# Exploring a minibinder's interface with a PqqD family protein

Our target is a PqqD family protein from Bacilli.

Target sequence: MVRKVKRELKIINQDDGAMVLDKSRGIYFQVNAAGVIMLEGLSRGMTMDELVKKLENTFSIDYAQAKTDVNEFIDLLKEMELA

Starting binder sequence: EIVFEDRTYFDLDSLMSLPKRENPDATVFPYLKQLSENSFEVYIFDLDGNYLETVEVPELNKTYEAGDFRVKVSKVKNKKGKEIYEVTLTRLKR

A model of the two together, with the target as the first chain:
């Protein structure tokens, strides 16, 4: 299922992750490299399966770990009212 | 001499760190990059997301300065007992 991030975010990429700013609420957070891939992928309309495959290939991790990371990231976004 | 001091908390093992500004007067926020077990770089941004400064932190629990900023990185425990990092950031009047 394609899921859209429900707030406008400014993403400031670094080599090991990104700083993410929600100017509407004046809050920020930091994501690691996997988090950047997932956040940008969701913003571009990638499906959950596409995100899992992207993580598997980028970090050389197995399906179970990649799926866990995707689900965990989505839960974090929901906690921040971003999804 | 000191414009403000703020503390932020980073769980670098997590997919996402939710650093909270404890001081509402703080006009910047840090990004914490870990280089090794005990060494870091702290990138400092204004509230609009513009880069201001990098402070190198070669050792935990010691204070380092660059530009208008003084930074210390400490290892602390969150409410669940997990080790996380505290960044103490002081903006100096120049």
């Amino acid at each position: 299922m394609v899921r859209k991030v429900k707030r406008e975010l400014k993403i400031i990429n670094q080599d090991d992750g990104a700083m993410v700013l929600d100017k509407s609420r004046g809050i920020y957070f930091q994501v690691n490299a996997a988090g950047v891939i997932m956040l940008e992928g969701l913003s571009r309309g990638m499906t959950m399966d596409e995100l899992v495959k992207k993580l598997e290939n980028t970090f050389s991790i197995d399906y179970a770990q990649a799926k866990t990371d995707v689900n965990e990231f989505i839960d974090l976004l929901k906690e921040m009212e971003l999804a | 001499e000191i414009v403000f001091e703020d503390r932020t908390y980073f769980d670098l093992d997590s997919l996402m760190s939710l650093p909270k500004r404890e001081n509402p007067d703080a006009t910047v926020f840090p990004y914490l990059k870990q280089l090794s077990e005990n060494s870091f770089e702290v990138y400092i941004f204004d509230l609009d997301g513009n880069y201001l400064e990098t402070v190198e932190v070669p050792e935990l629990n010691k204070t380092y300065e660059a530009g208008d900023f003084r930074v210390k990185v400490s290892k602390v425990k969150n409410k669940k007992g997990k080790e996380i990092y505290e960044v103490t950031l002081t903006r100096l009047k120049r």

Every structure and binding outcome we discuss is a computed prediction rather than a measurement.

## 1. Gly49Ile

We begin in a binder loop, where Gly49Ile seems to diminish predicted affinity relative to the starting design, our first reference. Glycine only brushes the target, while isoleucine settles against its Ile12, Met19, Leu21 and Tyr28.

That sounds attractive, but look at the neighbours. Although binder Leu47 gains a backbone hydrogen bond, binder Pro19 and Phe45 lose their packing on target Tyr28 and Ile12, respectively. The added bulk may displace existing contacts. We keep glycine.

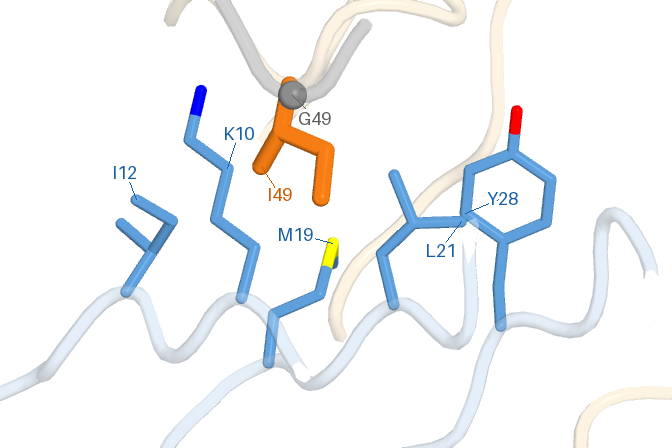
Gly49Ile, with the old residue in gray, the new in orange, and target Lys10, Ile12, Met19, Leu21 and Tyr28 in blue. The close-ups each come from a single predicted structure, whose polar contacts are dashed; the description keeps to bonds found in a majority of the models.

## 2. Phe29Leu

With Phe29Leu, in the binder's second strand, the predicted interaction benefits. Phenylalanine lies against target Met19, Leu21 and Tyr28. Leucine lets go of Leu21 but holds the others. Meanwhile, the backbone of binder Pro30 gains a hydrogen bond to target Tyr28, and binder Tyr31 loses its bond to target Gly17. Perhaps leucine lets this strand sit more comfortably. This becomes our reference.

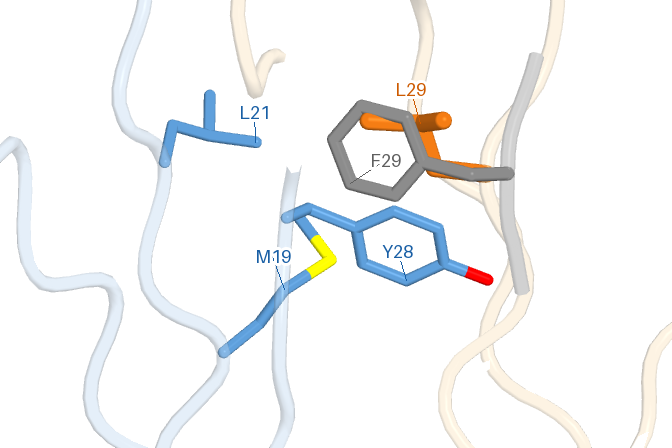
Phe29Leu beside target Met19, Leu21 and Tyr28.

## 3. Gln34Arg

The binder bearing Gln34Arg is predicted to engage the target about as tightly as the reference does. You might expect arginine to pair with the negative charge of target Asp16, but from this spot on the second strand it only grazes that residue, just as glutamine does. Glutamine stays.

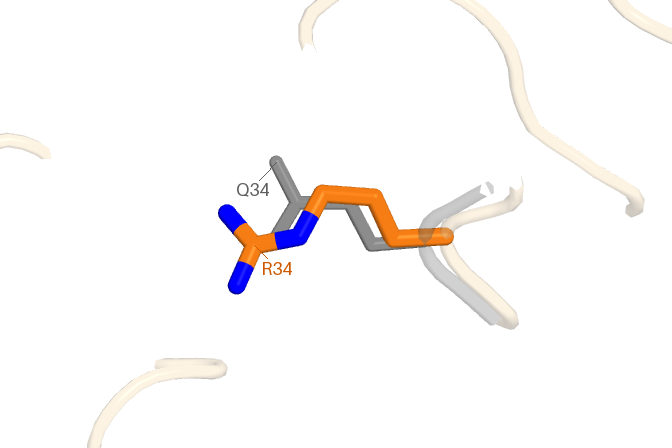
Gln34Arg, with no target residue near enough to be drawn.

## 4. Lys33Arg

Against the reference, Lys33Arg likely ties on predicted binding. One step back along the strand, lysine already forms a salt bridge with target Asp15 and rests against Asp16. Arginine brings the same charge to this acidic loop and makes the same contacts, so we stay with lysine.

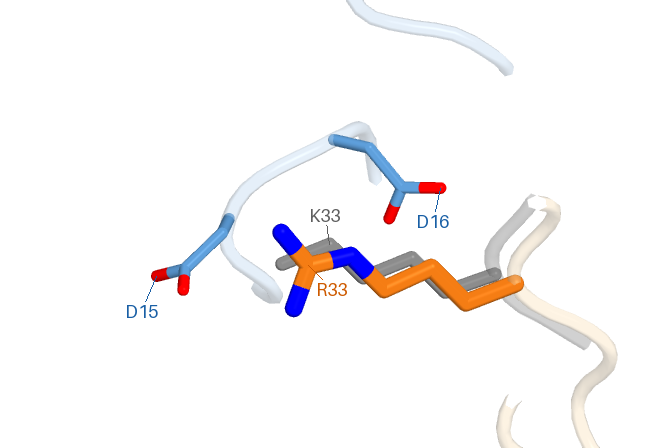
Lys33Arg facing target Asp15 and Asp16.

## 5. Thr8Val and Leu15Asn

Now we put Thr8Val and Leu15Asn on the binder together, and predicted binding goes up. Position 8, in the first strand, hardly reaches target Tyr28 either way. At loop position 15, leucine leans on target Met38, Asp69, Glu72 and Phe73, a partly acidic surface. Of these, asparagine keeps only Met38, but it adds a hydrogen bond to target Asn32 alongside the existing bond between their backbones.

That polar match may outweigh the lost packing, which includes binder Leu29 on target Met19 and binder Tyr43 on target Gln14. We cannot credit either change alone, and both enter the reference.

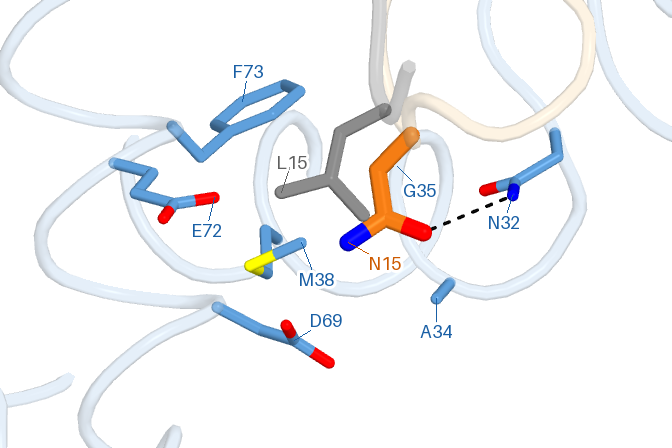
Leu15Asn among target residues including Asn32, Met38, Asp69, Glu72 and Phe73.

## 6. Tyr31Trp

The Tyr31Trp form of the binder is expected to grip the target less tightly. From the second strand, tyrosine nestles among target Gln14, Asp16, Ala18, Met19 and Gln30, hydrogen bonding to Asp16. Tryptophan keeps much of that packing and bonds to the backbone of target Ala18, but loses Asp16, which binder Lys33 also stops resting against. The larger ring, with no hydroxyl, probably suits this acidic loop less well. Tyrosine stays.

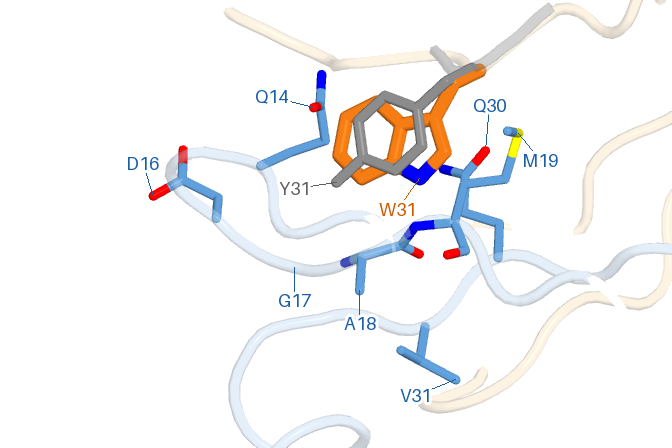
Tyr31Trp with target residues including Gln14, Asp16, Ala18, Met19 and Gln30.

## 7. Met16Gln and Asp48His

Together, the loop changes Met16Gln and Asp48His seem to lower computed affinity. Methionine reaches into a hydrophobic patch formed by target Phe29, Val31, Phe73, Leu76, Leu77 and Met80. Polar glutamine holds only Phe73 and Leu76. Histidine gives up aspartate's salt bridge to target Lys23, while binder Asn15 gains a hydrogen bond to target Asp69.

Lost hydrophobic packing is a plausible cause, though this trial cannot separate the changes. We take neither.

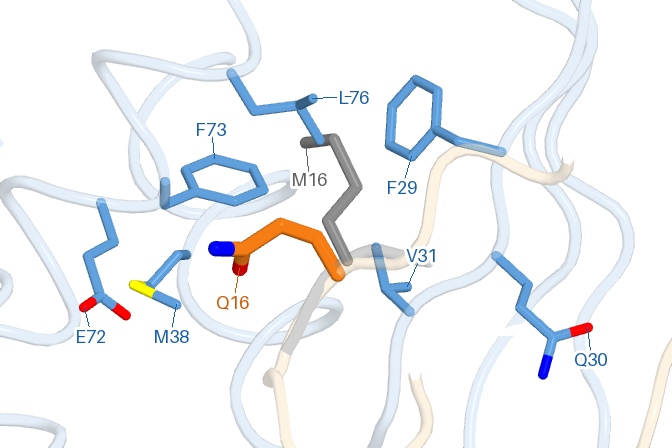
Met16Gln near target residues including Phe29, Val31, Phe73 and Leu76.

## 8. Asn15Pro and Ser17Gly

The modelled interaction suffers when the binder carries Asn15Pro and Ser17Gly. These loop positions keep their backbone bonds to target Asn32 and Gln30, respectively. Proline touches target Met38 and Phe73, but cannot supply asparagine's extra bond to Asn32. That loss, or a looser loop around glycine, may matter more than the contacts gained by binder Ser14, Tyr31 and Tyr43. The reference stands.

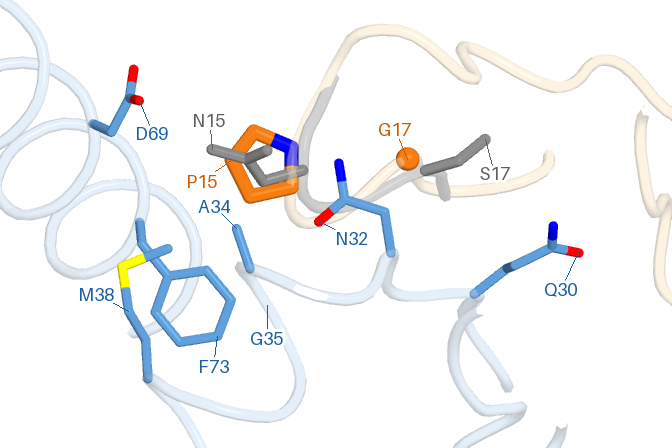
Asn15Pro and Ser17Gly with target residues including Gln30, Asn32, Met38 and Phe73.

## 9. Asp48Asn

The binder bearing Asp48Asn is computed to hold the target about as tightly as the reference does. Neutral asparagine loses the salt bridge to target Lys23 and keeps the backbone hydrogen bond to target Lys10. So the bridge looks dispensable, which points our suspicion in trial 7 toward Met16Gln, although histidine is not tested alone at position 48. We retain aspartate.

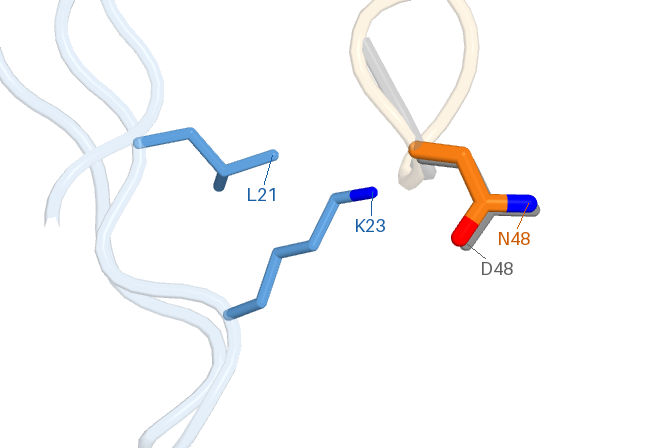
Asp48Asn beside target Leu21 and Lys23.

## 10. Leu29Tyr

Leu29Tyr likely draws level with the reference on modelled binding. Leucine now rests only on target Tyr28. Tyrosine also reaches target Leu21 and hydrogen bonds to the backbone of Gly26. Elsewhere, binder Tyr43 regains target Gln14, while binder Arg21 slips off target Tyr28. Gains and losses may cancel, and we should not read trial 2 as a rule against aromatic rings here. Leucine stays.

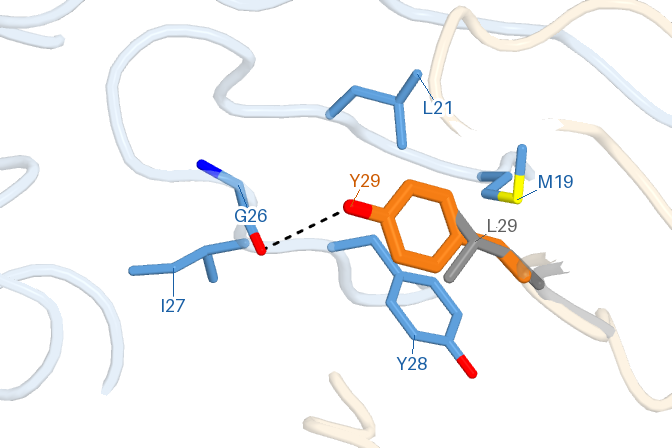
Leu29Tyr with target Met19, Leu21, Gly26, Ile27 and Tyr28.

## 11. Leu12Gln

Put Leu12Gln on the binder, and predicted binding is essentially flat. This loop leucine scarcely meets target Gln30, whereas glutamine hydrogen bonds to it. Why no gain? Polar groups give up bonds to water when they pair, so the exchange may be about even. We leave this change behind.

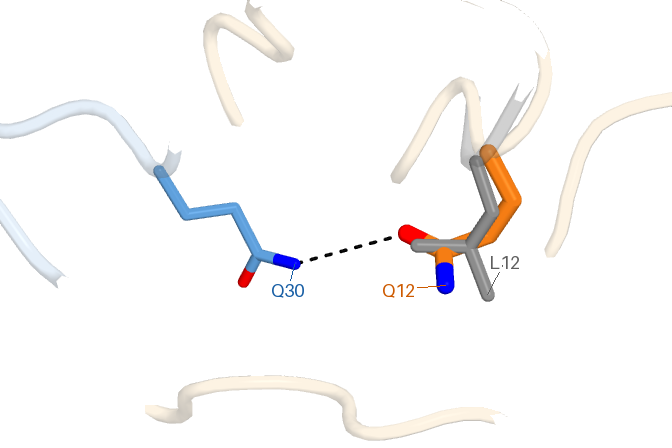
Leu12Gln next to target Gln30.

## 12. Lys33Thr

The Lys33Thr form is predicted to grip the target about as tightly as the reference. Threonine gives up the salt bridge to target Asp15, but stays against Asp16 and hydrogen bonds to it. Since lysine, arginine and threonine all fare alike, a positive charge appears optional here. We continue with lysine.

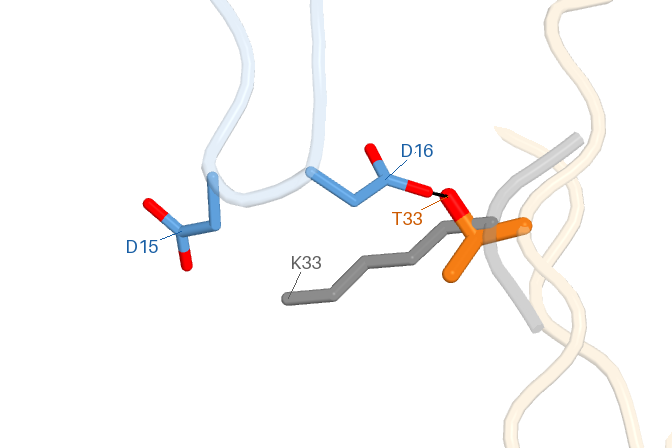
Lys33Thr facing target Asp15 and Asp16.

## 13. Asn15His and Leu29Val

Asn15His with Leu29Val seems to weaken predicted affinity. Histidine preserves asparagine's contacts, adds a hydrogen bond to target Asp69, and spreads onto Ala34 and Phe73. Valine keeps leucine's contact with target Tyr28 and picks up Met19. The interface looks richer, so the contacts do not explain the result. Neither change goes forward.

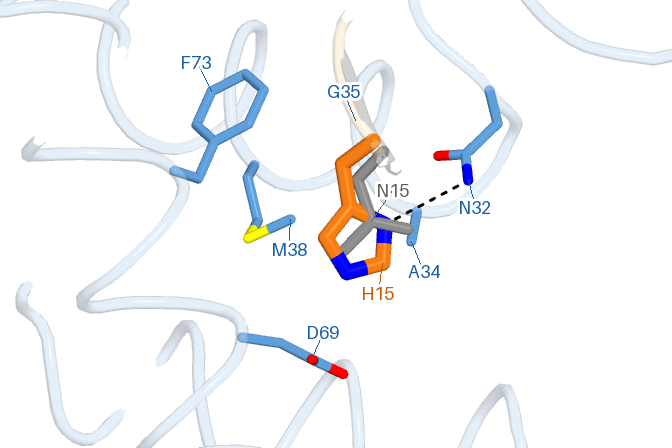
Asn15His in the paired variant, with target residues including Asn32, Ala34, Met38, Asp69 and Phe73.

## 14. Phe10Tyr and Tyr31His

The computed interaction between the target and the Phe10Tyr, Tyr31His variant suffers. At position 10, in the first strand, either ring lies against target Gln30. At position 31, histidine keeps the hydrogen bond to target Asp16 and adds another to Gln30, but loses tyrosine's packing on Asp16, Ala18 and Met19. The smaller ring may underfill this site, though we cannot rule out a cost from Phe10Tyr. We keep the reference.

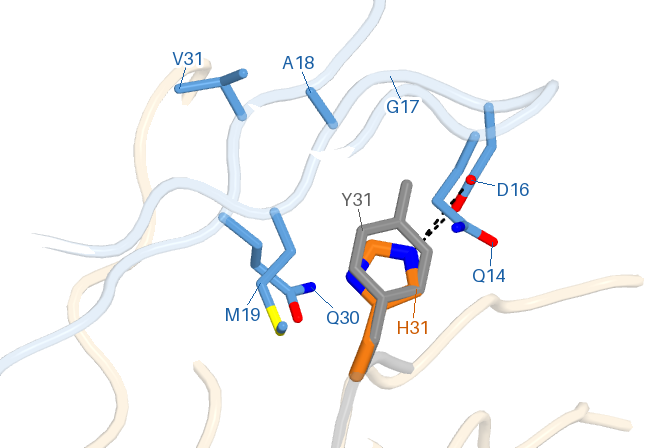
Tyr31His among target residues including Gln14, Asp16, Ala18, Met19 and Gln30.

## 15. Asn15His

The binder bearing Asn15His alone is predicted to engage the target less tightly than the reference does. Again, histidine retains the contacts with target Asn32 and Met38 while reaching Ala34 and hydrogen bonding to Asp69. Now we see that it carries a cost even without Leu29Val. The contacts offer no clear reason, though the compact amide may simply fit better. Asparagine stays.

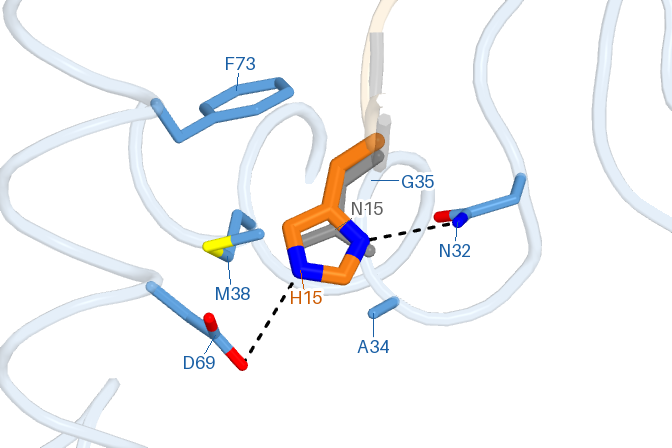
Asn15His alone, with target Asn32, Ala34, Gly35, Met38, Asp69 and Phe73.

## 16. Ser14Gly

Against the reference, Ser14Gly likely wins on predicted binding. Serine only skims target Asn32 and Leu76. With the side chain gone, the backbone at this loop position hydrogen bonds to Asn32. Glycine can adopt backbone angles that other residues find awkward, and that freedom may let the loop turn toward its partner. We carry it into the reference.

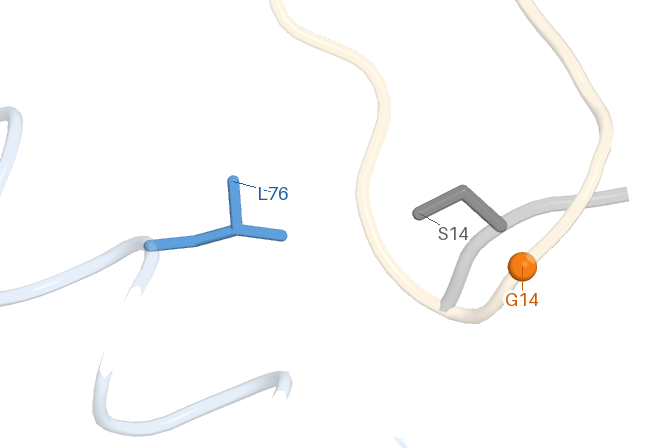
Ser14Gly near target Leu76.

## 17. Leu29Pro

With Leu29Pro on the binder, predicted binding falls far below the reference. Proline still rests on target Tyr28, but watch the backbone. Binder Pro30 now lies against Tyr28 without its hydrogen bond, and binder Gly14 loses its bond to target Asn32. Consecutive prolines probably distort the second strand, with effects that spread across the interface. We keep leucine.

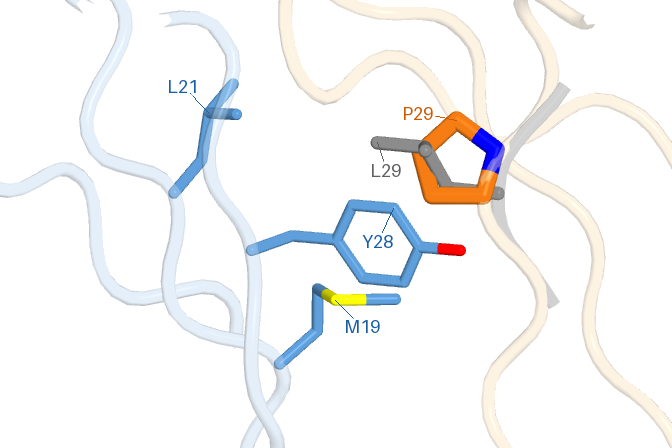
Leu29Pro beside target Met19, Leu21 and Tyr28.

## 18. Ser74Glu

The Ser74Glu form is expected to grip the target about as firmly as the reference. This position lies in the binder's sixth strand, where neither residue makes lasting contact with the target, so the added charge presumably has little to act on. Serine stays.

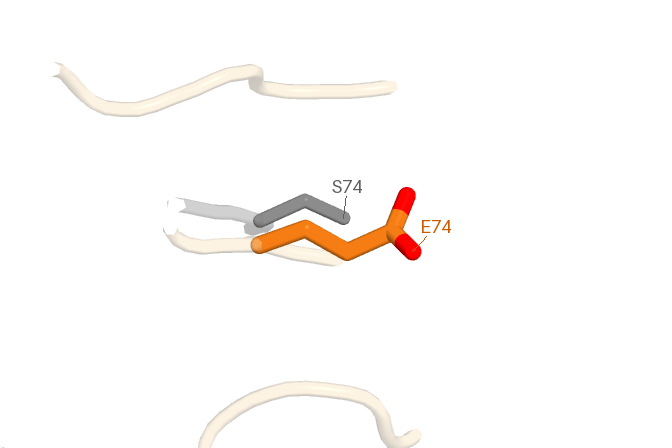
Ser74Glu, with no target residue close enough to show.

## What this target wants from a binder

Our best design carries Thr8Val, Ser14Gly, Leu15Asn and Phe29Leu, and its predicted binding is far better than that of the starting design.

Final binder sequence: EIVFEDRVYFDLDGNMSLPKRENPDATVLPYLKQLSENSFEVYIFDLDGNYLETVEVPELNKTYEAGDFRVKVSKVKNKKGKEIYEVTLTRLKR

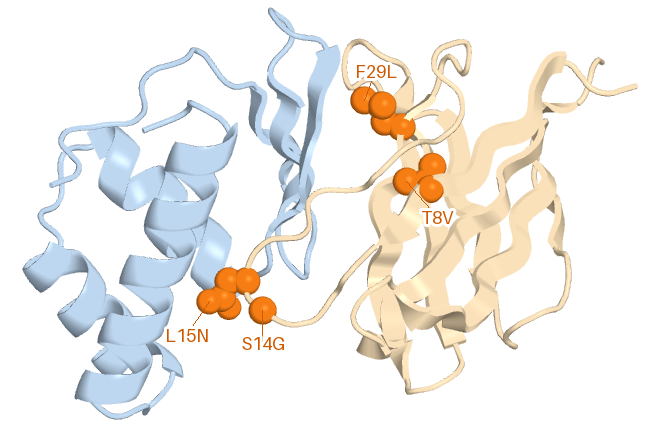
The whole final complex, with the target pale blue, the binder pale orange, and the side chains that differ from the start as orange spheres.

So what do the predictions favor? First, a binder loop that hydrogen bonds through its backbone to target Gln30 and Asn32. Glycine is preferred to serine at binder position 14, and asparagine to histidine at 15. Binder Met16 covers the hydrophobic patch around target Phe73, and a long nonpolar side chain appears to belong there, though that evidence comes from a paired change.

Second, they favor a strand whose backbone bonds to target Tyr28 and Gln30. Leucine or tyrosine serves at binder position 29. At 31, tyrosine fares best of the rings tried, combining broad packing with a hydrogen bond to target Asp16. Around this core, binder Phe10, Leu18, Pro19, Arg21 and Phe45 supply further packing, while the salt bridges from binder positions 33 and 48 each seem optional.

The predictions argue most strongly against proline at binder position 29, and also against isoleucine at 49 and tryptophan at 31. Proline at 15, glutamine at 16, glycine at 17 and histidine at 31 deserve caution, although each appears only in a pair. Overall, they seem to favor a well-seated backbone and side chains that fit their sites over simply adding contacts.